# Designing a minibinder for a group-specific protein from Bacillus

Target sequence: MKCRICNVDESEYLSELCKQCSYLLRMGYTEEDVKEVRSGTYKVTDYDYFVSYSYVKGNSHGFDNDLINIFEHPSEKGILWIKEVQTRIKNKYKYAEVKIINFQRFVDYK

Starting binder sequence: MSEKDQQNLNVVLLMIRGLGRELNEVDDDEDEKRVLSKFQEEQGEDLVEYMRDIPDEKERKRVARIFRSQFAGSDAAEEFVEDLLDRVDQ

Predicted structure:
Amino acid sequence: MKCRICNVDESEYLSELCKQCSYLLRMGYTEEDVKEVRSGTYKVTDYDYFVSYSYVKGNSHGFDNDLINIFEHPSEKGILWIKEVQTRIKNKYKYAEVKIINFQRFVDYK
Amino acid sequence: MSEKDQQNLNVVLLMIRGLGRELNEVDDDEDEKRVLSKFQEEQGEDLVEYMRDIPDEKERKRVARIFRSQFAGSDAAEEFVEDLLDRVDQ
């Protein structure tokens, strides 16, 4: 029996869902997001973002920029990845604090 | 690449993204190791299998680069990623 959500893979034993769709729902993706991804109407891809940020390190503070690779699904724009990017930059350069000031996605030429 | 190959690639990327989100929500090394261990038990070999099935070497290398970059800065996560990617290459 095909999975109720994606209609691509077979459902697991005693379930309406395949393994992959079940996993994605457990991770917090909505049923509609999973349908878009599994049906092929949206392609999950990554983009490079130019980000500018402020930082604190020890007694120093300043501003810098970086190129950060981010996955996007339509429902994940904005708030969700900003916290993650701040954490990644903080860990990468050992900053005490990072705040994103501005960002710009490079256009996908594919 | 076929529509089915793209759908499978989407699943791989979202599995990686989901693990990254879980790790971002914990502050403690012990909690981080628990998250990684649970992911390996539940999804780890599936992820290896899906990555082996990516037909385009360029795409497979790109996914590996993404995986490495997603977890840079954490020793436990970096070790987990390299161990998993070694299994993809076996």

All structures and binding effects described here are computed predictions, not laboratory measurements.

## D46Y/A72K

With the starting binder lacking a reliable pose, what comes of D46Y in its second helix and A72K in a loop?

The variant ranks about level with the start, which remains the working design. In its model, Y46 rests against target K19 and K72 grazes target N91, with no evident benefit.

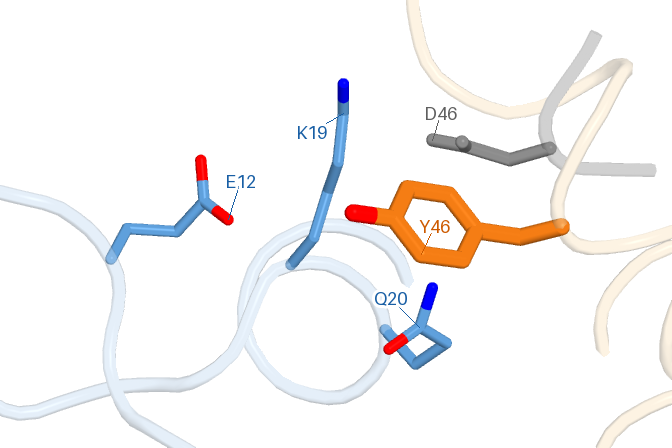
Binder D46Y near target E12, K19 and Q20, with the old side chain in gray, the new one in orange and target residues in blue. The close-ups each come from a single predicted structure, whose polar contacts are dashed; the text follows the consensus of the predictions, so the two can differ.

## Q70H

What about Q70H, in the third helix of the still unplaced binder?

The replacement is predicted to be harmless but no help, and is set aside. The pose remains uncertain, leaving no contacts to interpret.

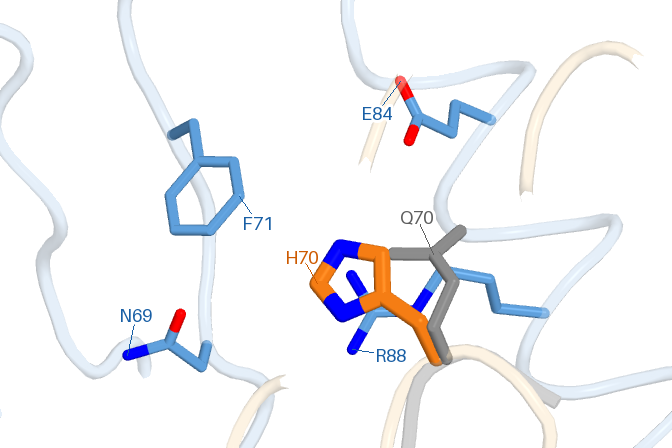
Binder Q70H with target N69, F71, E84 and R88.

## E3L

Binder E3, early in the first helix, likewise has no dependable partner. How does E3L fare?

The ranking hardly moves, so the working design stays. L3 lies against target G40, but this small contact apparently adds little.

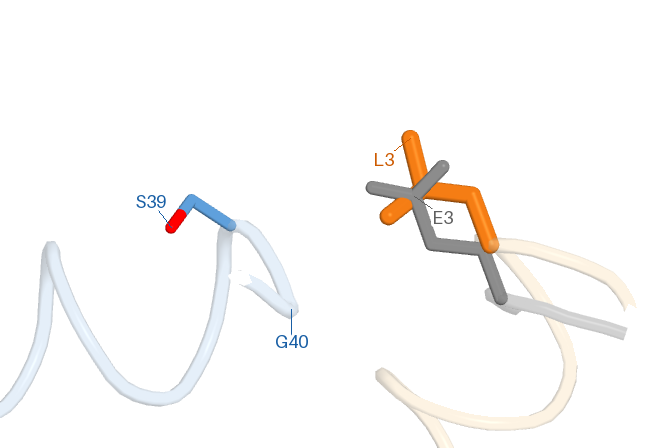
Binder E3L beside target S39 and G40.

## L14Q/R17T

What follows from L14Q/R17T, two first-helix positions whose contacts are so far undefined?

The pair is disfavored by the calculation and dropped. It gives up a hydrophobic side chain and a positive charge, but with no trustworthy pose before or after, contacts cannot explain the result.

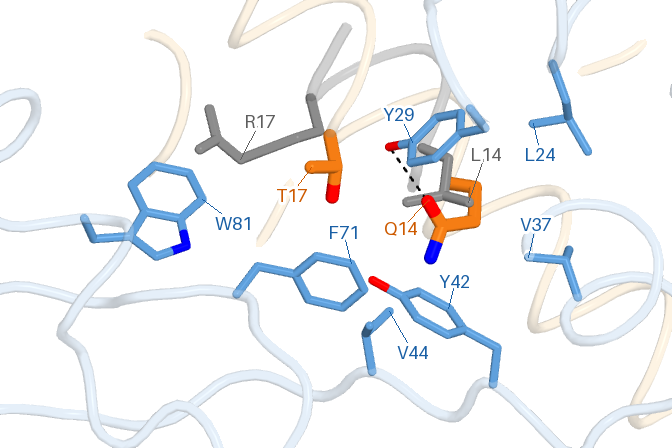
Binder L14Q/R17T with target L24, Y29, V37, V44 and F71.

## Q7G

Binder Q7, also in the first helix, has no established contacts. What happens when Q7G removes its side chain?

The result is a large predicted gain, and this variant becomes the working design. The binder now has a defined pose, with G7 lightly brushing target V37, R38 and G40. Glycine usually costs a helix some stability, but here it probably lets the helix approach a surface that leaves little room for a side chain.

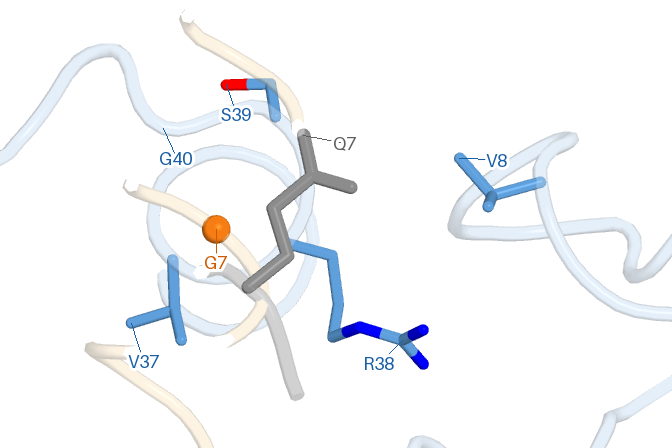
Binder Q7G near target V8, V37, R38, S39 and G40.

## F39W/E42D

In the binder's second helix, F39 grazes target Y23 and E42 has a backbone hydrogen bond with target K19. Does F39W/E42D change the prediction?

Not appreciably, and neither replacement is kept. W39 adds a hydrogen bond to Y23, while D42 preserves the link to K19. The added bond may merely substitute for one with water.

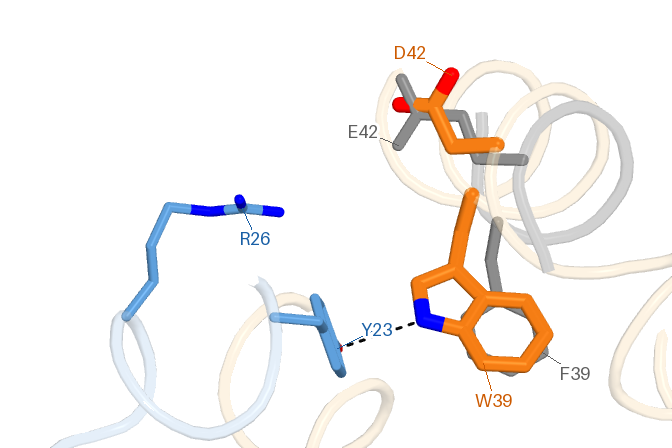
Binder F39W/E42D with target Y23 and R26.

## E42Y/Q43A/R62K/R65I

Binder E42 bonds to target K19, and Q43 hydrogen-bonds to target Q20 and leans on Y23. In the third helix, R62 forms a salt bridge with target D46 and R65 skims target Y109. Where does E42Y/Q43A/R62K/R65I rank?

It ranks lower and is discarded. Y42 lies against target Y23 and R26, and K62 keeps the salt bridge, but A43 and I65 have no lasting partners. Binder I16 also leaves target F71. The lost hydrogen bonds at 42 and 43 are a plausible cost, though no single replacement can be blamed.

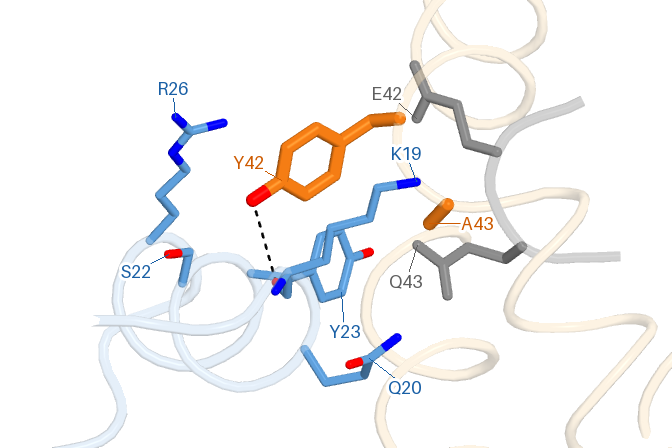
Binder E42Y/Q43A with target K19, Q20, S22, Y23 and R26.

## L14I/E42P/Q70K

Binder L14 nestles among target L24, Y29, V37 and V44, E42 bonds to target K19, and Q70 rests on target F71. What does L14I/E42P/Q70K do?

It is predicted to diminish binding and is not adopted. The pose shifts: I14 keeps the same neighbors, P42 loses touch with the target, and K70 pairs with target D108. Proline may disturb the second helix, or isoleucine may fit differently; this variant cannot separate the causes.

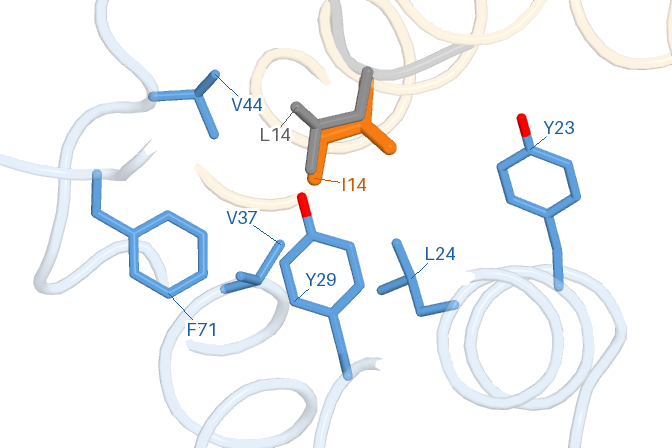
Binder L14I among target L24, Y29, V37 and V44, with the old binder laid onto the new pose.

## M15V/V26N

Binder M15 lies against target Y23, while V26 sits in a loop with no regular target contact. What is the effect of M15V/V26N?

The pair is predicted to be neutral, and the working design stands. V15 still reaches Y23 and N26 stays free, suggesting that a smaller hydrophobic residue suffices at 15.

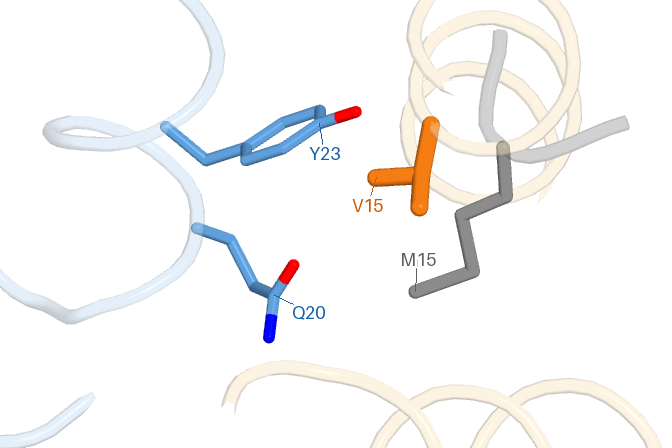
Binder M15V beside target Q20 and Y23.

## L14F

How does L14F alone fare in the hydrophobic patch of target L24, Y29, V37 and V44?

It brings a predicted loss, so leucine stays. F14 reaches target H73 but loses L24. Binder N10 gives up its hydrogen bond to the target V44 backbone, I16 leaves target F71, and R62 comes close to the like-charged target K43. The rigid ring probably fits poorly enough to unsettle neighboring contacts.

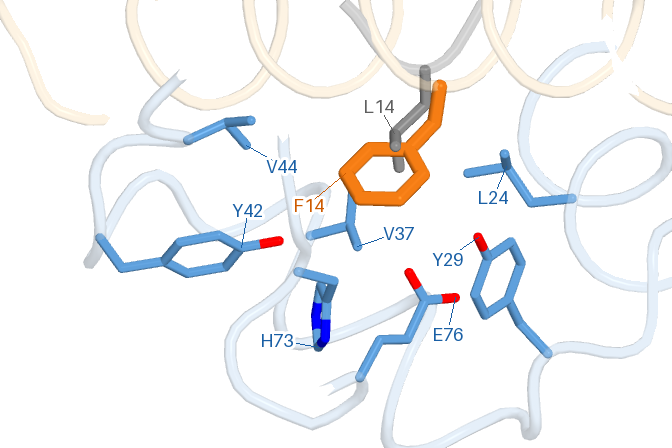
Binder L14F with target L24, Y29, V37, V44 and H73.

## D29E/A72E

Binder D29, in the second helix, has no steady partner, and loop residue A72 only brushes target K92. What does the calculation make of D29E/A72E?

It favors the pair, and both join the working design. E72 lies along K92 and forms a salt bridge with it, while binder G73 gains a backbone hydrogen bond with target K94. E29 remains out of contact. Charge pairing at the loop is the likelier explanation, although it is not tested alone.

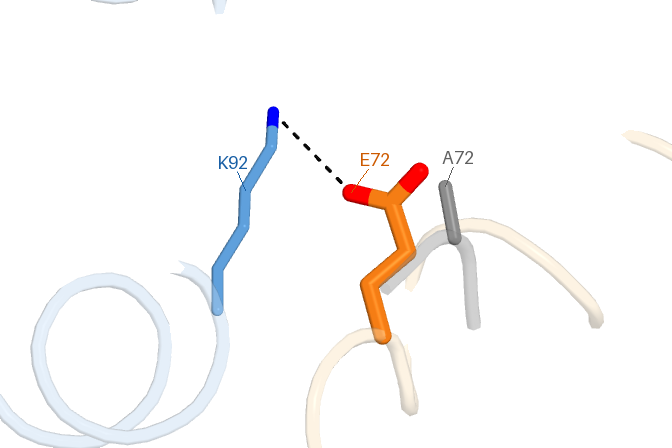
Binder A72E beside target K92.

## N24A/I66K/E78V

Binder N24, in the first helix, touches target T87; I66, in the third, touches target F71; and E78, in the fourth, has no stable contact. How does N24A/I66K/E78V compare?

It ranks about the same and is not carried forward. A24 meets target E84 and T87, while V78 stays free. K66 lies against target N69 and F71 and forms a salt bridge with target D46. Binder Q70 loses a hydrogen bond to target R88, so gains and costs may cancel.

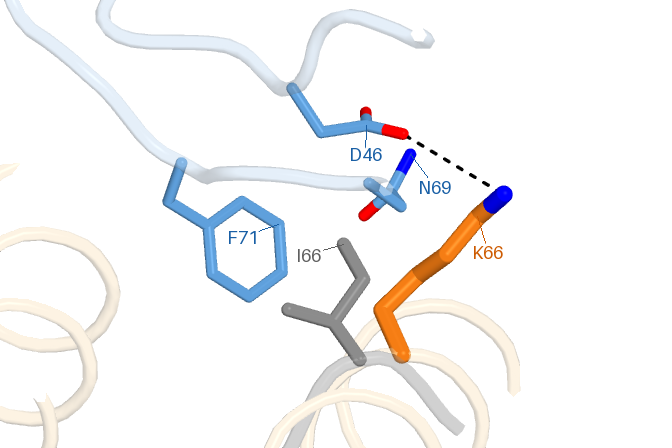
Binder I66K with target D46, N69 and F71.

## N24A/E32Q/I66K/S69R

Binder N24 and I66 still touch target T87 and F71, E32 has no steady partner, and S69 grazes target N69 and R88. What of N24A/E32Q/I66K/S69R?

This combination is predicted to boost binding and becomes the working design. A24 and K66 make the contacts just described, and K66 adds a hydrogen bond to target N69. As in the preceding variant, binder R17 bonds to the target F71 backbone and E25 pairs with target K83.

Q32 stays free and R69 only skims R88, so contacts do little to explain the difference between the two variants. Making the binder less negative might help, but so might retaining E78.

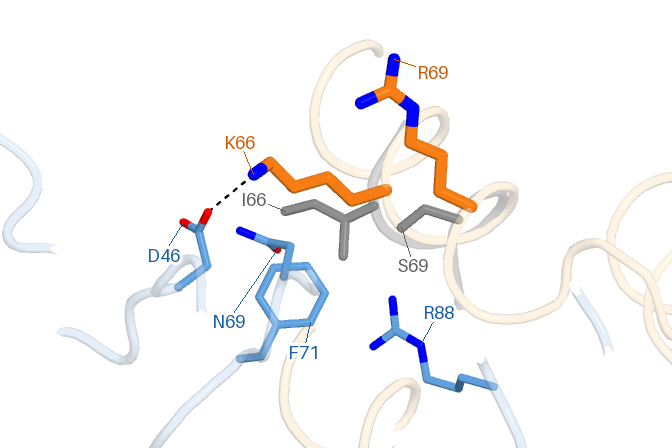
Binder I66K/S69R with target D46, N69, F71 and R88.

## I16A

Binder I16, in the first helix, rests on target F71. What does I16A do there?

It is predicted to be harmful, and isoleucine is retained. A16 still touches F71, but a methyl group presumably covers less of the ring. Binder R17, Q70 and E72 also stop leaning on target E84, R88 and K92, respectively, despite new contacts for Q70.

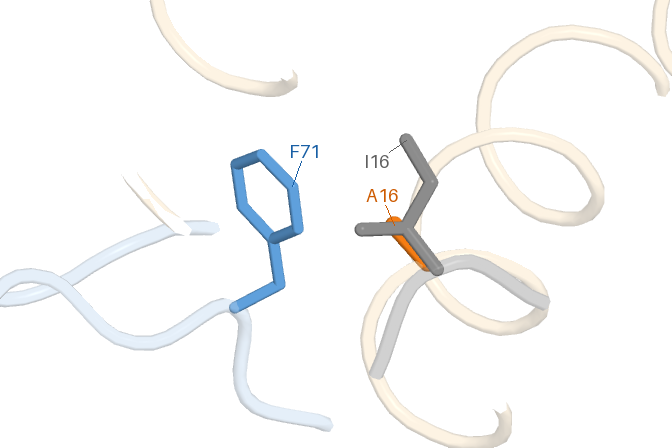
Binder I16A beside target F71.

## D46F

Binder D46 forms a salt bridge with target K19 and a hydrogen bond with Q20. How is D46F judged?

The ranking is essentially unchanged, and aspartate stays. F46 lies against Q20 instead, and binder L19, E22 and F39 gain contacts with target Y23. These may offset the lost polar bonds, including the bridge from binder E72 to target K92.

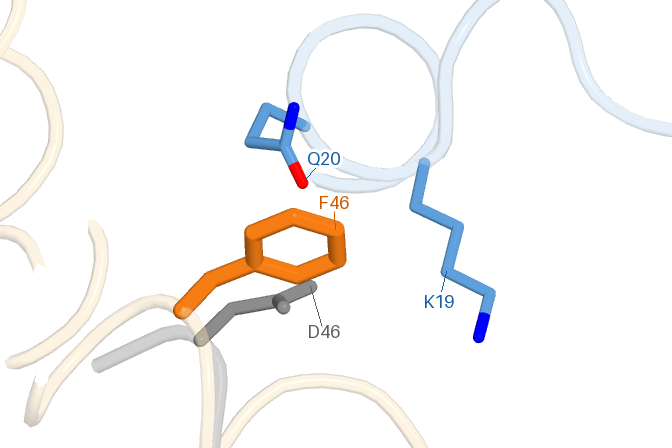
Binder D46F with target K19 and Q20.

## V11T/G20S/Y50N

In the binder's first helix, V11 touches target R38 and G20 grazes target E84. In the second, Y50 hydrogen-bonds to target D9 and rests on Q20. What comes of V11T/G20S/Y50N?

The calculation favors it, and all three enter the working design. T11 hydrogen-bonds to R38 and touches Q20, S20 hydrogen-bonds to E84, and N50 merely brushes Q20. Binder G18, L19 and E22 gain hydrogen bonds with target Y23. Small hydroxyl side chains plausibly suit these charged neighbors, though the credit cannot be divided.

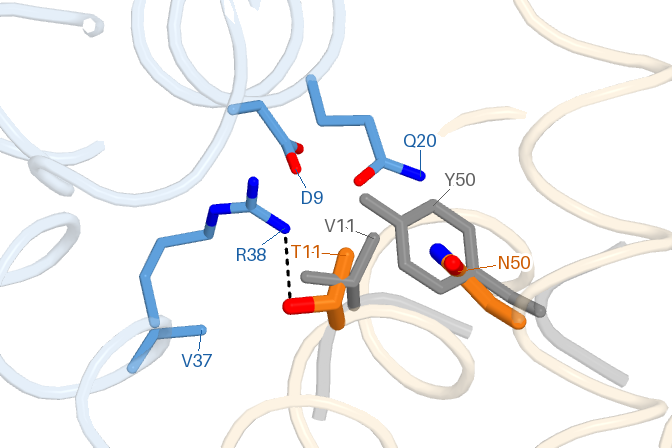
Binder V11T/Y50N with target D9, Q20, V37 and R38.

## E3D/G7L/E25P

Binder E3 skims target S39 and G40, G7 lies lightly along target V37 through G40, and E25 forms a salt bridge with target K83. How does E3D/G7L/E25P fare?

The predicted loss is large, and the working design is unchanged. L7 presses on target V8 and R38, while D3 and P25 have no lasting contacts. Binder Q6 leaves target G40, and G18 and L19 lose their bonds to target Y23. Leucine probably props the helix away, though proline and the lost salt bridge may contribute.

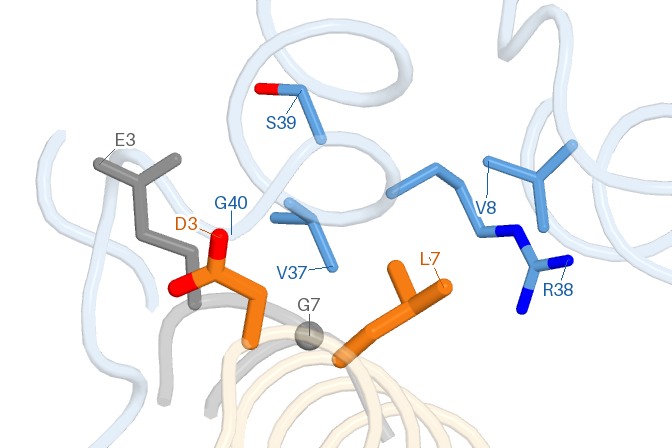
Binder E3D/G7L with target V8, V37, R38, S39 and G40.

## G7D/L47I

Binder G7 sits along target V37 through G40, while L47, in the second helix, has no regular target contact. What about G7D/L47I?

This variant ranks far lower and is set aside. D7 touches target R38 without forming a salt bridge, and I47 stays out of contact. Binder Q6, G18 and Q43 lose links to target G40, Y23 and K19, respectively. L47I may play a part, but crowding at position 7 would account for the glutamine, leucine and aspartate results alike.

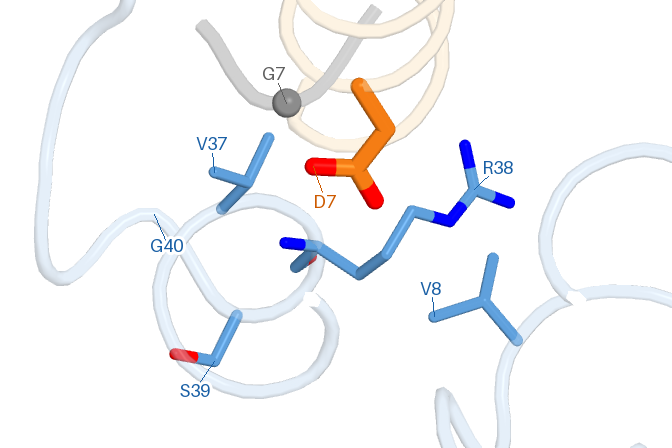
Binder G7D near target V8, V37, R38, S39 and G40.

## What the predictions favor

The best design carries Q7G/V11T/G20S/N24A/D29E/E32Q/Y50N/I66K/S69R/A72E. It ranks far higher than the start and has a confidently modelled interface.

Final binder sequence: MSEKDQGNLNTVLLMIRGLSRELAEVDDEEDQKRVLSKFQEEQGEDLVENMRDIPDEKERKRVARKFRRQFEGSDAAEEFVEDLLDRVDQ

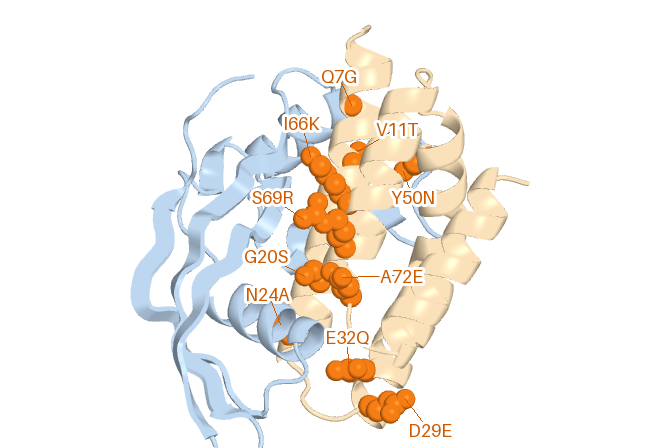
The final complex, with the target in pale blue, the binder in pale orange and side chains that differ from the start as orange spheres.

The predictions favor a first helix that lies close to the target. The clearest preferences, each tested alone, are glycine at binder position 7, leucine over phenylalanine at 14 among target L24, Y29, V37 and V44, and isoleucine over alanine at 16 against target F71. Binder N10 bonds to the backbone of target V37, Y42 and V44, while R17 pairs with target E76 and E84.

Around this core, the favored combinations supply complementary polar groups: binder T11 for target R38, S20 for E84, E25 for K83, R62 and K66 for D46, and an acid at 72 near K92. Their individual contributions are less certain. Binder positions 15 and 46 appear more tolerant.

The predictions argue against a side chain at binder position 7, a ring at 14 or trimming 16 to alanine. More tentatively, they discourage proline in the contacting helices and loss of the polar contacts at 42 and 43.